Editing a minibinder against a Vibrio aestuarianus secretion domain protein

A binder at this site had to cover exposed nonpolar side chains without stranding the serines, threonines and aspartates around them, on a surface built largely of β-strands. The target was a type I secretion C-terminal target domain-containing protein from Vibrio aestuarianus, and the binder was a helical 73-residue minibinder. All structures and binding effects reported here were predicted by computation, and none was measured.

Target sequence: MNPSTTSSFNASTGDDQFRGTDNHDIILGHEGNDVLDGSLGDDILFGGAGDDILIGGYGNDILTGDEGADIFKWVDMDTATDRVTDFNAAEGDQLDLSDLFSDMEKDDITALLNDLSSGDNEGHVNGVDVIITQDSSAATLSISKGGEKLTIDFDGASAVDITSNLMDNLNHLKD

Starting binder: DPNLDLMISISKSNLKDAKKQLKALEKMIKKGDKNIKEKGEKLLFYNMTVEDLEEVISRIEKLIKKWEKLANQ

Computed backbone of the complex, before any changes:
């Protein structure tokens, strides 16, 4: 049995970027404002101290921002289940899902935002479904688009915070 | 909760690999004396040190414990 690729990125000063392999990766950003990208595989990313950008990539990924105002980013649709272990809107953590919706018409983005603001945390526009639910342990964001279904669980987060953060992130796409 | 079970499974798989890498690094240190630590840091799978592997193992073990407790509620 060969080990999966395991990565460490040690940011002693300045801001750093690290991209994993196609295998299961563990990426540890340490200090600094880092950009961590798991790429393919089922990855585990730890941002560390600082304002980090965490990109799980394809596959089922586990993302921990740690201290700072962190951005959790998705670039491509994928049928996968990801988990963010410590999303905290009060600390300035944000979602960046705008790349997933950038091919939609502006009127459709506006309609999606209006749906999401209606209070039931759902939007359904032209075959794109966005649903935010909550149980006692996590909020779950589900996006169905283009035959793919992305599911993201946020440990300890509220559906209200996740919905609000998503709407703030997508707002610029209607322009 | 099937999503918690998935996260636990992924974490256990990565934990197994991290422990295997730590054991391999410790074996290299035991056999060599002087430059193994620096060589191990640079050659063991994208610059992970012994300290990095120990931190990763500890953190993944904490995640697994947290999620197993939630799954048993």
């Amino acid at each position: 049995m060969n080990p999966s690729t395991t990565s460490s990125f040690n940011a002693s000063t300045g801001d750093d970027q690290f991209r994993g392999t196609d295998n299961h990766d563990i990426i540890l950003g340490h200090e600094g404002n880092d950009v961590l990208d798991g790429s393919l595989g089922d990855d585990i990313l730890f941002g560390g101290a600082g304002d980090d950008i965490l990109i799980g990539g394809y596959g089922n990924d586990i993302l921990t921002g740690d201290e700072g105002a962190d951005i959790f980013k998705w670039v491509d649709m994928d049928t996968a289940t990801d988990r963010v272990t410590d999303f905290n809107a009060a600390e300035g953590d944000q979602l960046d899902l705008s790349d997933l919706f950038s091919d939609m018409e502006k009127d459709d983005i506006t309609a999606l935002l209006n749906d999401l603001s209606s209070g039931d945390n759902e939007g359904h526009v032209n075959g794109v479904d966005v649903i935010i639910t909550q149980d006692s342990s996590a909020a779950t964001l589900s996006i169905s688009k283009g035959g793919e279904k992305l599911t993201i669980d946020f440990d300890g987060a509220s559906a209200v915070d996740i919905t609000s953060n998503l709407m703030d992130n997508l707002n610029h796409l209607k322009d | 909760d099937p999503n918690l079970d998935l996260m636990i499974s992924i974490s256990k798989s990565n934990l197994k690999d991290a422990k295997k890498q730590l054991k391999a690094l410790e074996k290299m240190i035991k056999k060599g004396d002087k430059n193994i630590k620096e060589k191990g840091e640079k050659l063991l799978f994208y610059n992970m040190t012994v300290e990095d592997l120990e931190e990763v193992i500890s953190r993944i073990e904490k995640l697994i414990k947290k999620w197993e407790k939630l799954a048993n509620q």

At the start, binder helices 1 and 3 lay across target Ile26, Leu28, Ile44, Phe46 and Ile62, while a binder loop met the target strand at Ser8. Each trial edited the best binder so far, called the parent, and was compared with it.

Trial 1 combined L6K and Y46F, and the predicted effect was negative. In helix 1, Lys6 kept leucine's contact with target Asn60 but lost Thr81. In the loop, Phe46 only grazed target Ser8, with which Tyr46 had shared a backbone hydrogen bond. Because that bond did not involve the tyrosine hydroxyl, its loss suggested a shift of the loop.

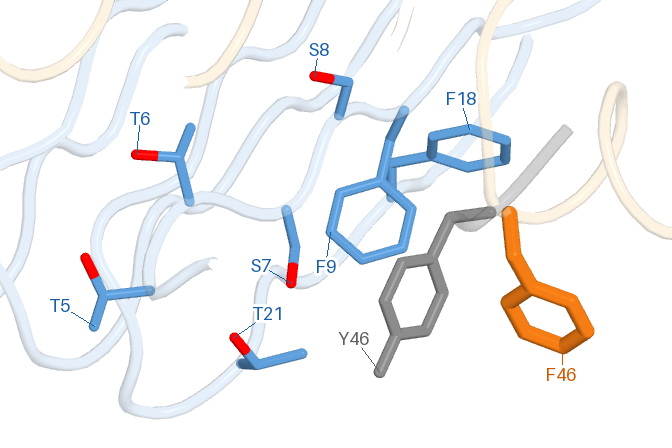
Y46F near target Ser7, Ser8 and Phe9, with the old side chain in gray, the new one in orange and target residues in blue. These views use one predicted model apiece and draw its polar contacts as dashes; only those that persist from model to model count as bonds in the text.

In trial 2, M48S with W67Q was strongly disfavored by the calculation. Loop residue Met48 had rested against target Ser8 and Ile26, while Trp67 in helix 3 had covered target Ile62, Arg83 and Thr85 and hydrogen-bonded to Asp155. The smaller, polar replacements hardly reached the target, probably leaving both patches poorly covered.

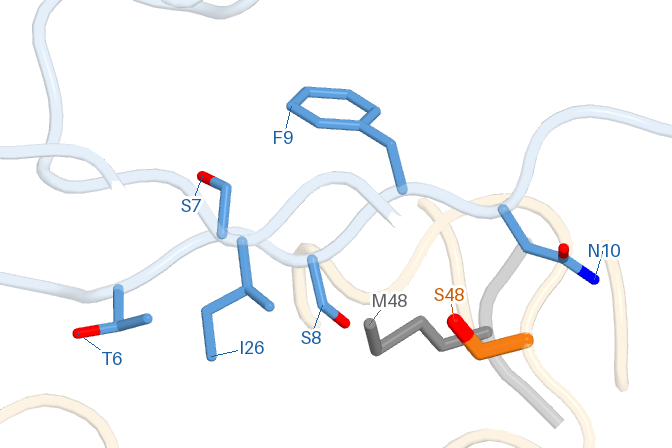
M48S near target Ser8, Phe9, Asn10 and Ile26.

The M48D and L70Q edits of trial 3 were computed to be unfavorable. Asp48 made no lasting contact, and Gln70, late in helix 3, only brushed target Arg83 and Ser137, where leucine had sat against Ser137. Polar groups apparently made poor substitutes for nonpolar contact at one or both positions.

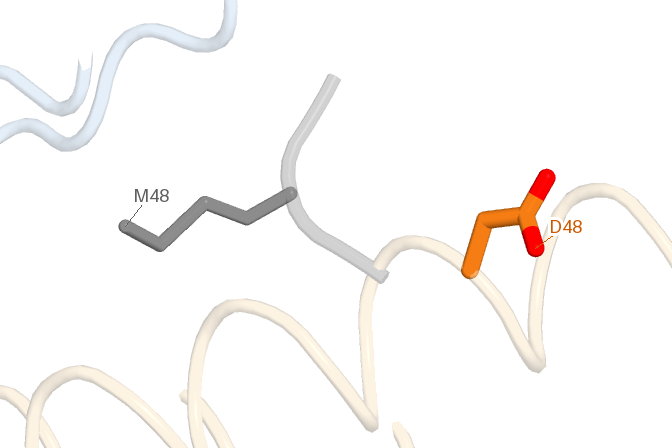
M48D, with the old binder laid onto the new pose and no target residue close enough to draw.

Trial 4 introduced N14Q, R59K and K66R, with a positive predicted effect. One methylene longer than asparagine, Gln14 in helix 1 still met target Ile26 and Ile44, but also reached His24 and hydrogen-bonded to Thr6 and the Asp42 backbone. In helix 3, Lys59 preserved the contact with target Phe46 and the salt bridge to target Asp66. Binder Arg66 kept the bridge to Asp155 and added a hydrogen bond to the target's Thr85 backbone. The added reach plausibly helped, though no edit was isolated. All three entered the parent.

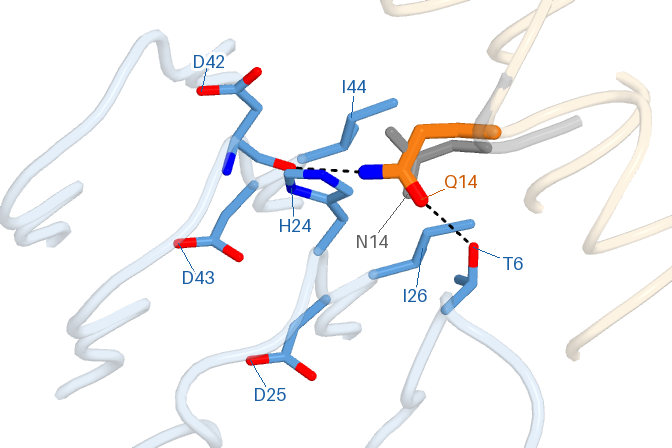
N14Q among target Thr6, His24, Ile26, Asp42 and Ile44.

N47I and L70T, in trial 5, were disfavored by the calculation. Loop residue Ile47 touched target Ser8 and Phe9 but lacked asparagine's backbone hydrogen bond with target Asn10, and the shorter Thr70 scarcely reached target Ser137. Binder Gln14 and Gln21 also lost bonds to that strand, suggesting looser pairing.

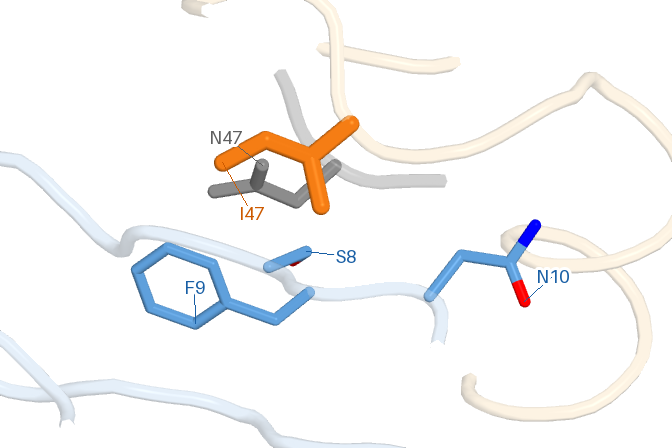
N47I beside target Ser8, Phe9 and Asn10.

For Q14R, K20E and R66K in trial 6, the predicted effect was about neutral, and the parent was kept. Arg14 retained glutamine's contacts except the bond to target Thr6, presumably because it too offered a long chain with hydrogen-bond donors. Position 20 in helix 1 stayed clear of the target, and Lys66 kept the bridge to target Asp155 without the Thr85 bond.

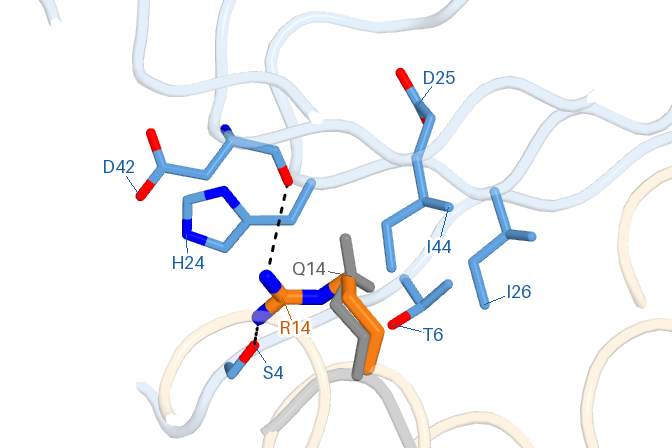
Q14R among target Thr6, His24, Ile26, Asp42 and Ile44.

Trial 7 made N3D, Q14N and R66K, which were computed to be unfavorable. Asp3, early in helix 1, still touched target Thr81 but placed a negative charge beside Asp153. Asn14 bonded to target Ser7 but lost Thr6, His24 and Asp42. Lys66 again kept only its salt bridge, as tolerated in trial 6, so repulsion or the shorter amide was the likelier cause.

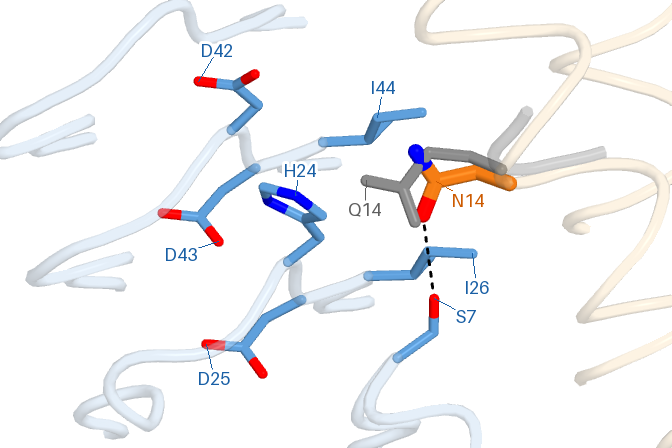
Q14N near target Ser7, His24, Ile26 and Ile44.

In trial 8, D17E with M48K had a negative predicted effect. Asp17 in helix 1 had hydrogen-bonded to target Thr6, whereas the longer glutamate lay against Thr5 instead. Lys48 gave up methionine's contacts, perhaps because its charge preferred water. Binder Gln14 and Gln21 also lost their bonds to this strand.

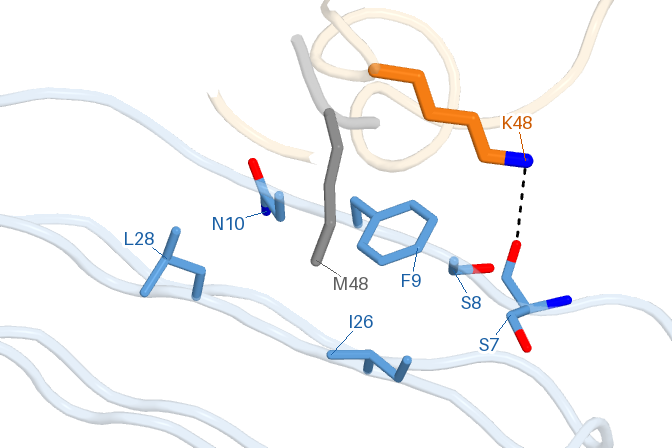
M48K near target Ser8, Phe9, Ile26 and Leu28.

The calculation strongly disfavored trial 9, which placed I10R, Q14E and Q21E in helix 1. Where isoleucine had touched target Asp42 and Asn60, Arg10 formed a salt bridge and a backbone bond to them, respectively. Glu14, however, lost target His24, Ile26 and the Asp42 backbone bond, and Glu21 lost the bonds to target Thr6 and Ser8. Unlike an amide, a carboxylate cannot donate hydrogen bonds, which may have outweighed the new bridge.

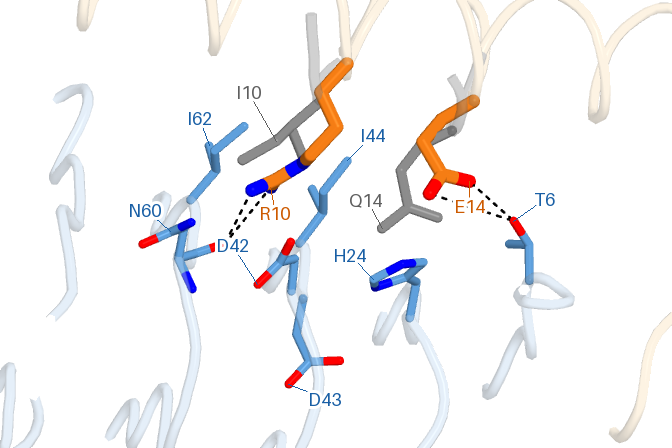
Q14E and I10R near target Thr6, Asp42, Ile44 and Asn60.

Trial 10 combined N47D, D52H and R66Q and was computed to be highly unfavorable. Asp47 lost asparagine's hold on target Phe9 and Asn10, and Gln66 no longer engaged target Thr85 or Asp155. In helix 3, His52 touched more of the strand and bonded to target Ser8, but surrendered aspartate's bonds to Asn10 and His30. The wider contact apparently did not repay these losses.

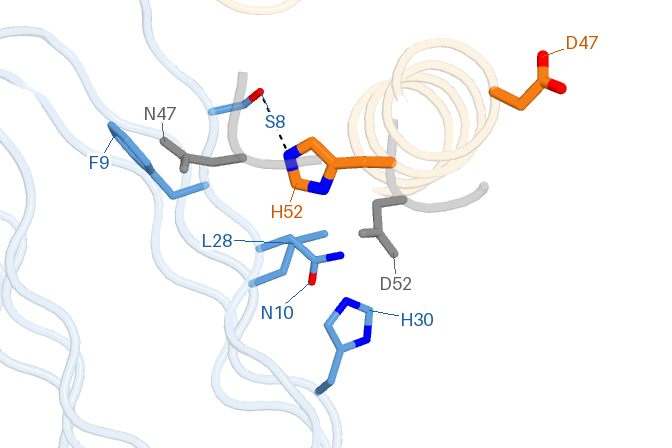
D52H and N47D near target Ser8, Phe9, Asn10, Leu28 and His30.

M7L, Y46Q and R66P gave trial 11 a negative predicted effect. Leu7 in helix 1 kept target Ile62 and Arg83 but missed Thr81, which methionine had reached. Binder position 46 touched the strand only lightly before and after. Pro66 lost both of arginine's interactions and, lacking a backbone NH, may have distorted helix 3.

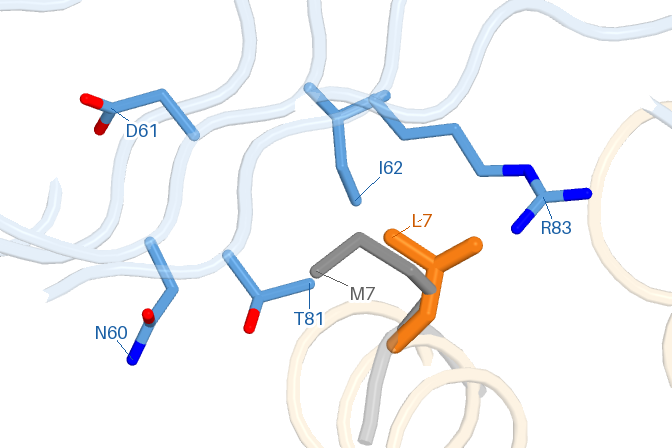
M7L near target Thr81, Arg83 and Ile62.

In trial 12, S11A and S13D were favored by the calculation, and both entered the parent. Their own contacts did not explain this: position 11 still just skimmed target Ile44 and Ile62, and position 13 stayed off the target. Alanine's helix preference may have steadied helix 1. Elsewhere, binder Leu44 settled against target Thr6 and Ser7, and binder Gln14 traded its Thr6 hydrogen bond for packing.

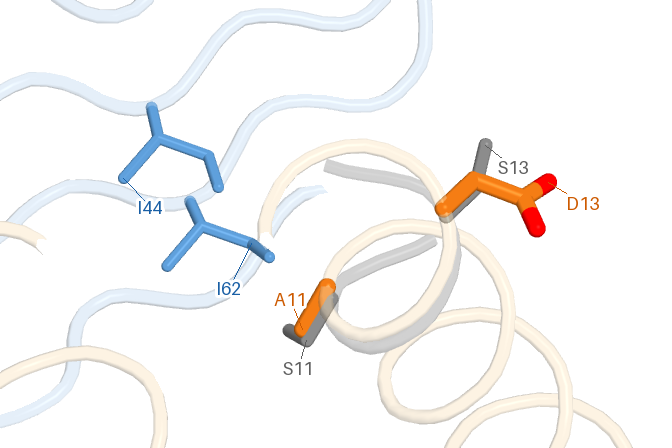
S11A and S13D, with target Ile44 and Ile62.

Trial 13 paired M48H with L53N, and the predicted effect was strongly negative. Met48 now lay along target Ser8, Phe9 and Asn10, none of which histidine held. Asn53 in helix 3 lost only a marginal touch on target Ser8, though removing a leucine could also have weakened the binder's core.

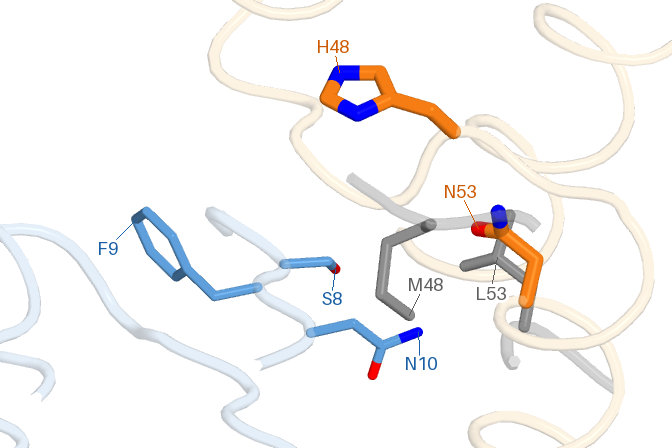
M48H and L53N near target Ser8, Phe9 and Asn10.

L44D and R66M, in trial 14, were computed to make little difference and were not retained. In the loop, Asp44 lost contact with target Thr5 and Thr6 but kept Ser7 and the backbone bond with Ser8. Met66 forfeited the Thr85 bond and the salt bridge to target Asp155. Neither leucine's bulk nor that bridge therefore appeared essential.

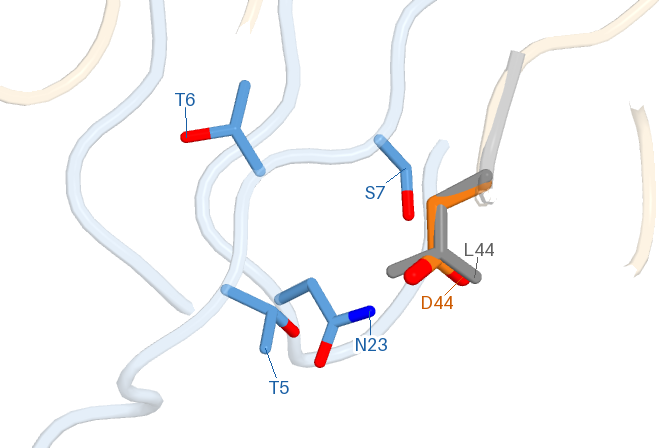
L44D beside target Thr5, Thr6 and Ser7.

Trial 15 made M48Q and L63W, which the calculation heavily disfavored. Gln48 retained only a faint contact with target Asn10. Trp63 in helix 3 added target Ile44, Phe46 and Ile62 to leucine's contact with Thr85, yet binder Gln14 and Leu44 lost packing on the strand at Thr6. Either losing methionine or wedging in a large ring could have been responsible.

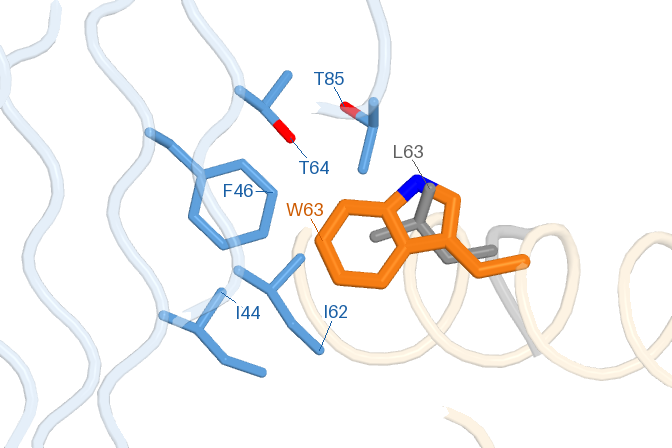
L63W among target Ile44, Phe46, Ile62 and Thr85.

In trial 16, A18V with L70I was computed to be unfavorable. Position 18 in helix 1 still grazed target Ile26, and Ile70 still met target Ser137, so their contacts offered no explanation. Both new residues were β-branched, a shape less suited to helices, which might account for binder Gln14 slipping from target Thr6 and His24.

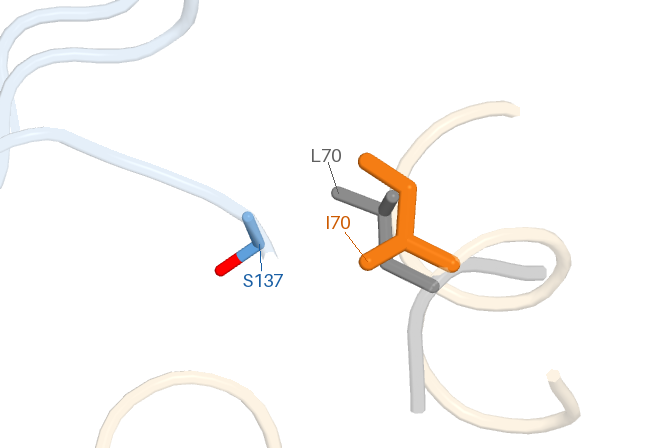
L70I beside target Ser137.

The predicted effect of N3A and I60V in trial 17 was negligible, and the parent stood. Ala3 largely withdrew from target Thr81, and Val60 in helix 3 kept target Phe46 while losing Ile44. Both positions seemed to tolerate modest trimming.

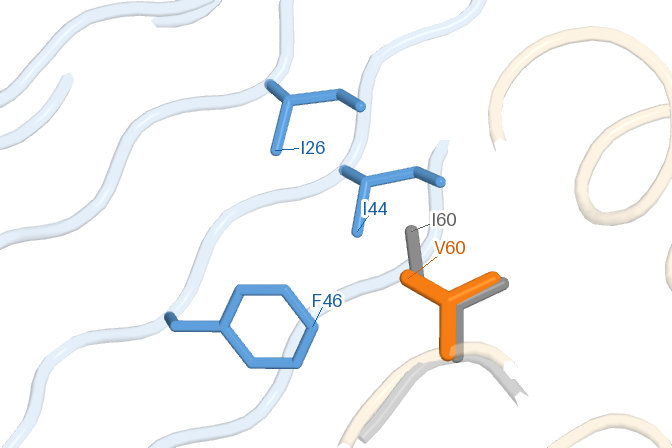
I60V near target Ile26, Ile44 and Phe46.

Trial 18, I10L with L44P, was disfavored by the calculation. Leu10 kept target Asp42 and added Asn60, but Pro44 lost all of leucine's contacts, including the backbone bond with target Ser8. Since aspartate had preserved that bond without evident cost, proline's constrained backbone and missing NH were the likelier problem.

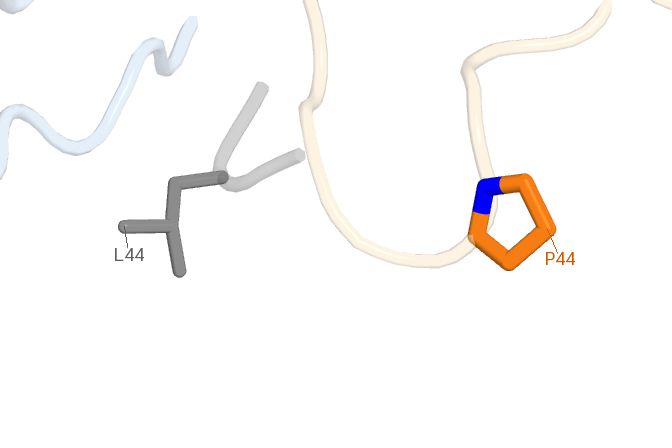
L44P, with the old binder laid onto the new pose and no target residue close enough to draw.

The best design came from trial 12 and carried S11A, S13D, N14Q, R59K and K66R. It was computed to be far more favorable than the start, with a confidently predicted interface.

Final binder: DPNLDLMISIAKDQLKDAKKQLKALEKMIKKGDKNIKEKGEKLLFYNMTVEDLEEVISKIEKLIKRWEKLANQ

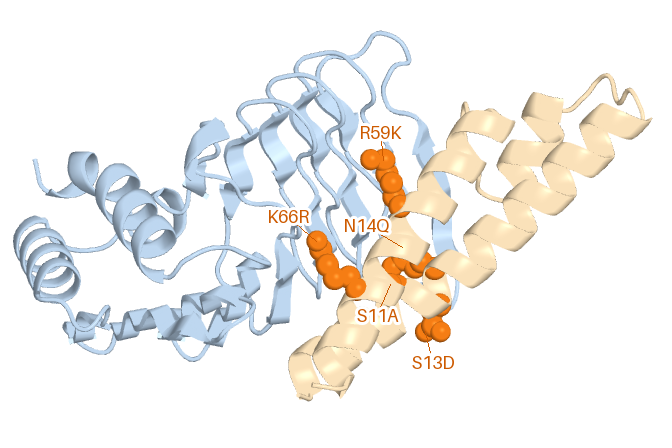
The final complex, with the target in pale blue, the binder in pale orange and side chains that differ from the start as orange spheres.

Overall, the predictions favored a binder that paired loop positions 44, 46 and 47 with the target backbone at Ser8 and Asn10, supported by hydrogen bonds from binder Asp17, Gln21 and Asp52. They favored methionine at 48 and leucine at 70, since every variant replacing either fared worse, although always alongside other edits. Position 14 suited a long hydrogen-bond donor, glutamine or arginine, reaching across target Ile26 and Ile44 to the Asp42 backbone. Binder Met7, Val56, Ile60 and Trp67 supplied the nonpolar cover over target Ile26, Leu28, Ile44, Phe46 and Ile62. Binder Lys59 and Arg66 paired with target aspartates, though the charge at 66 appeared dispensable.

The predictions argued against designs with polar or charged residues at 48, glutamine at 67, proline at 44 or 66, β-branching at 18 and 70, or carboxylates at 3, 14 and 21. They also favored preserving the contacts along the target strand over adding bulk or a salt bridge elsewhere.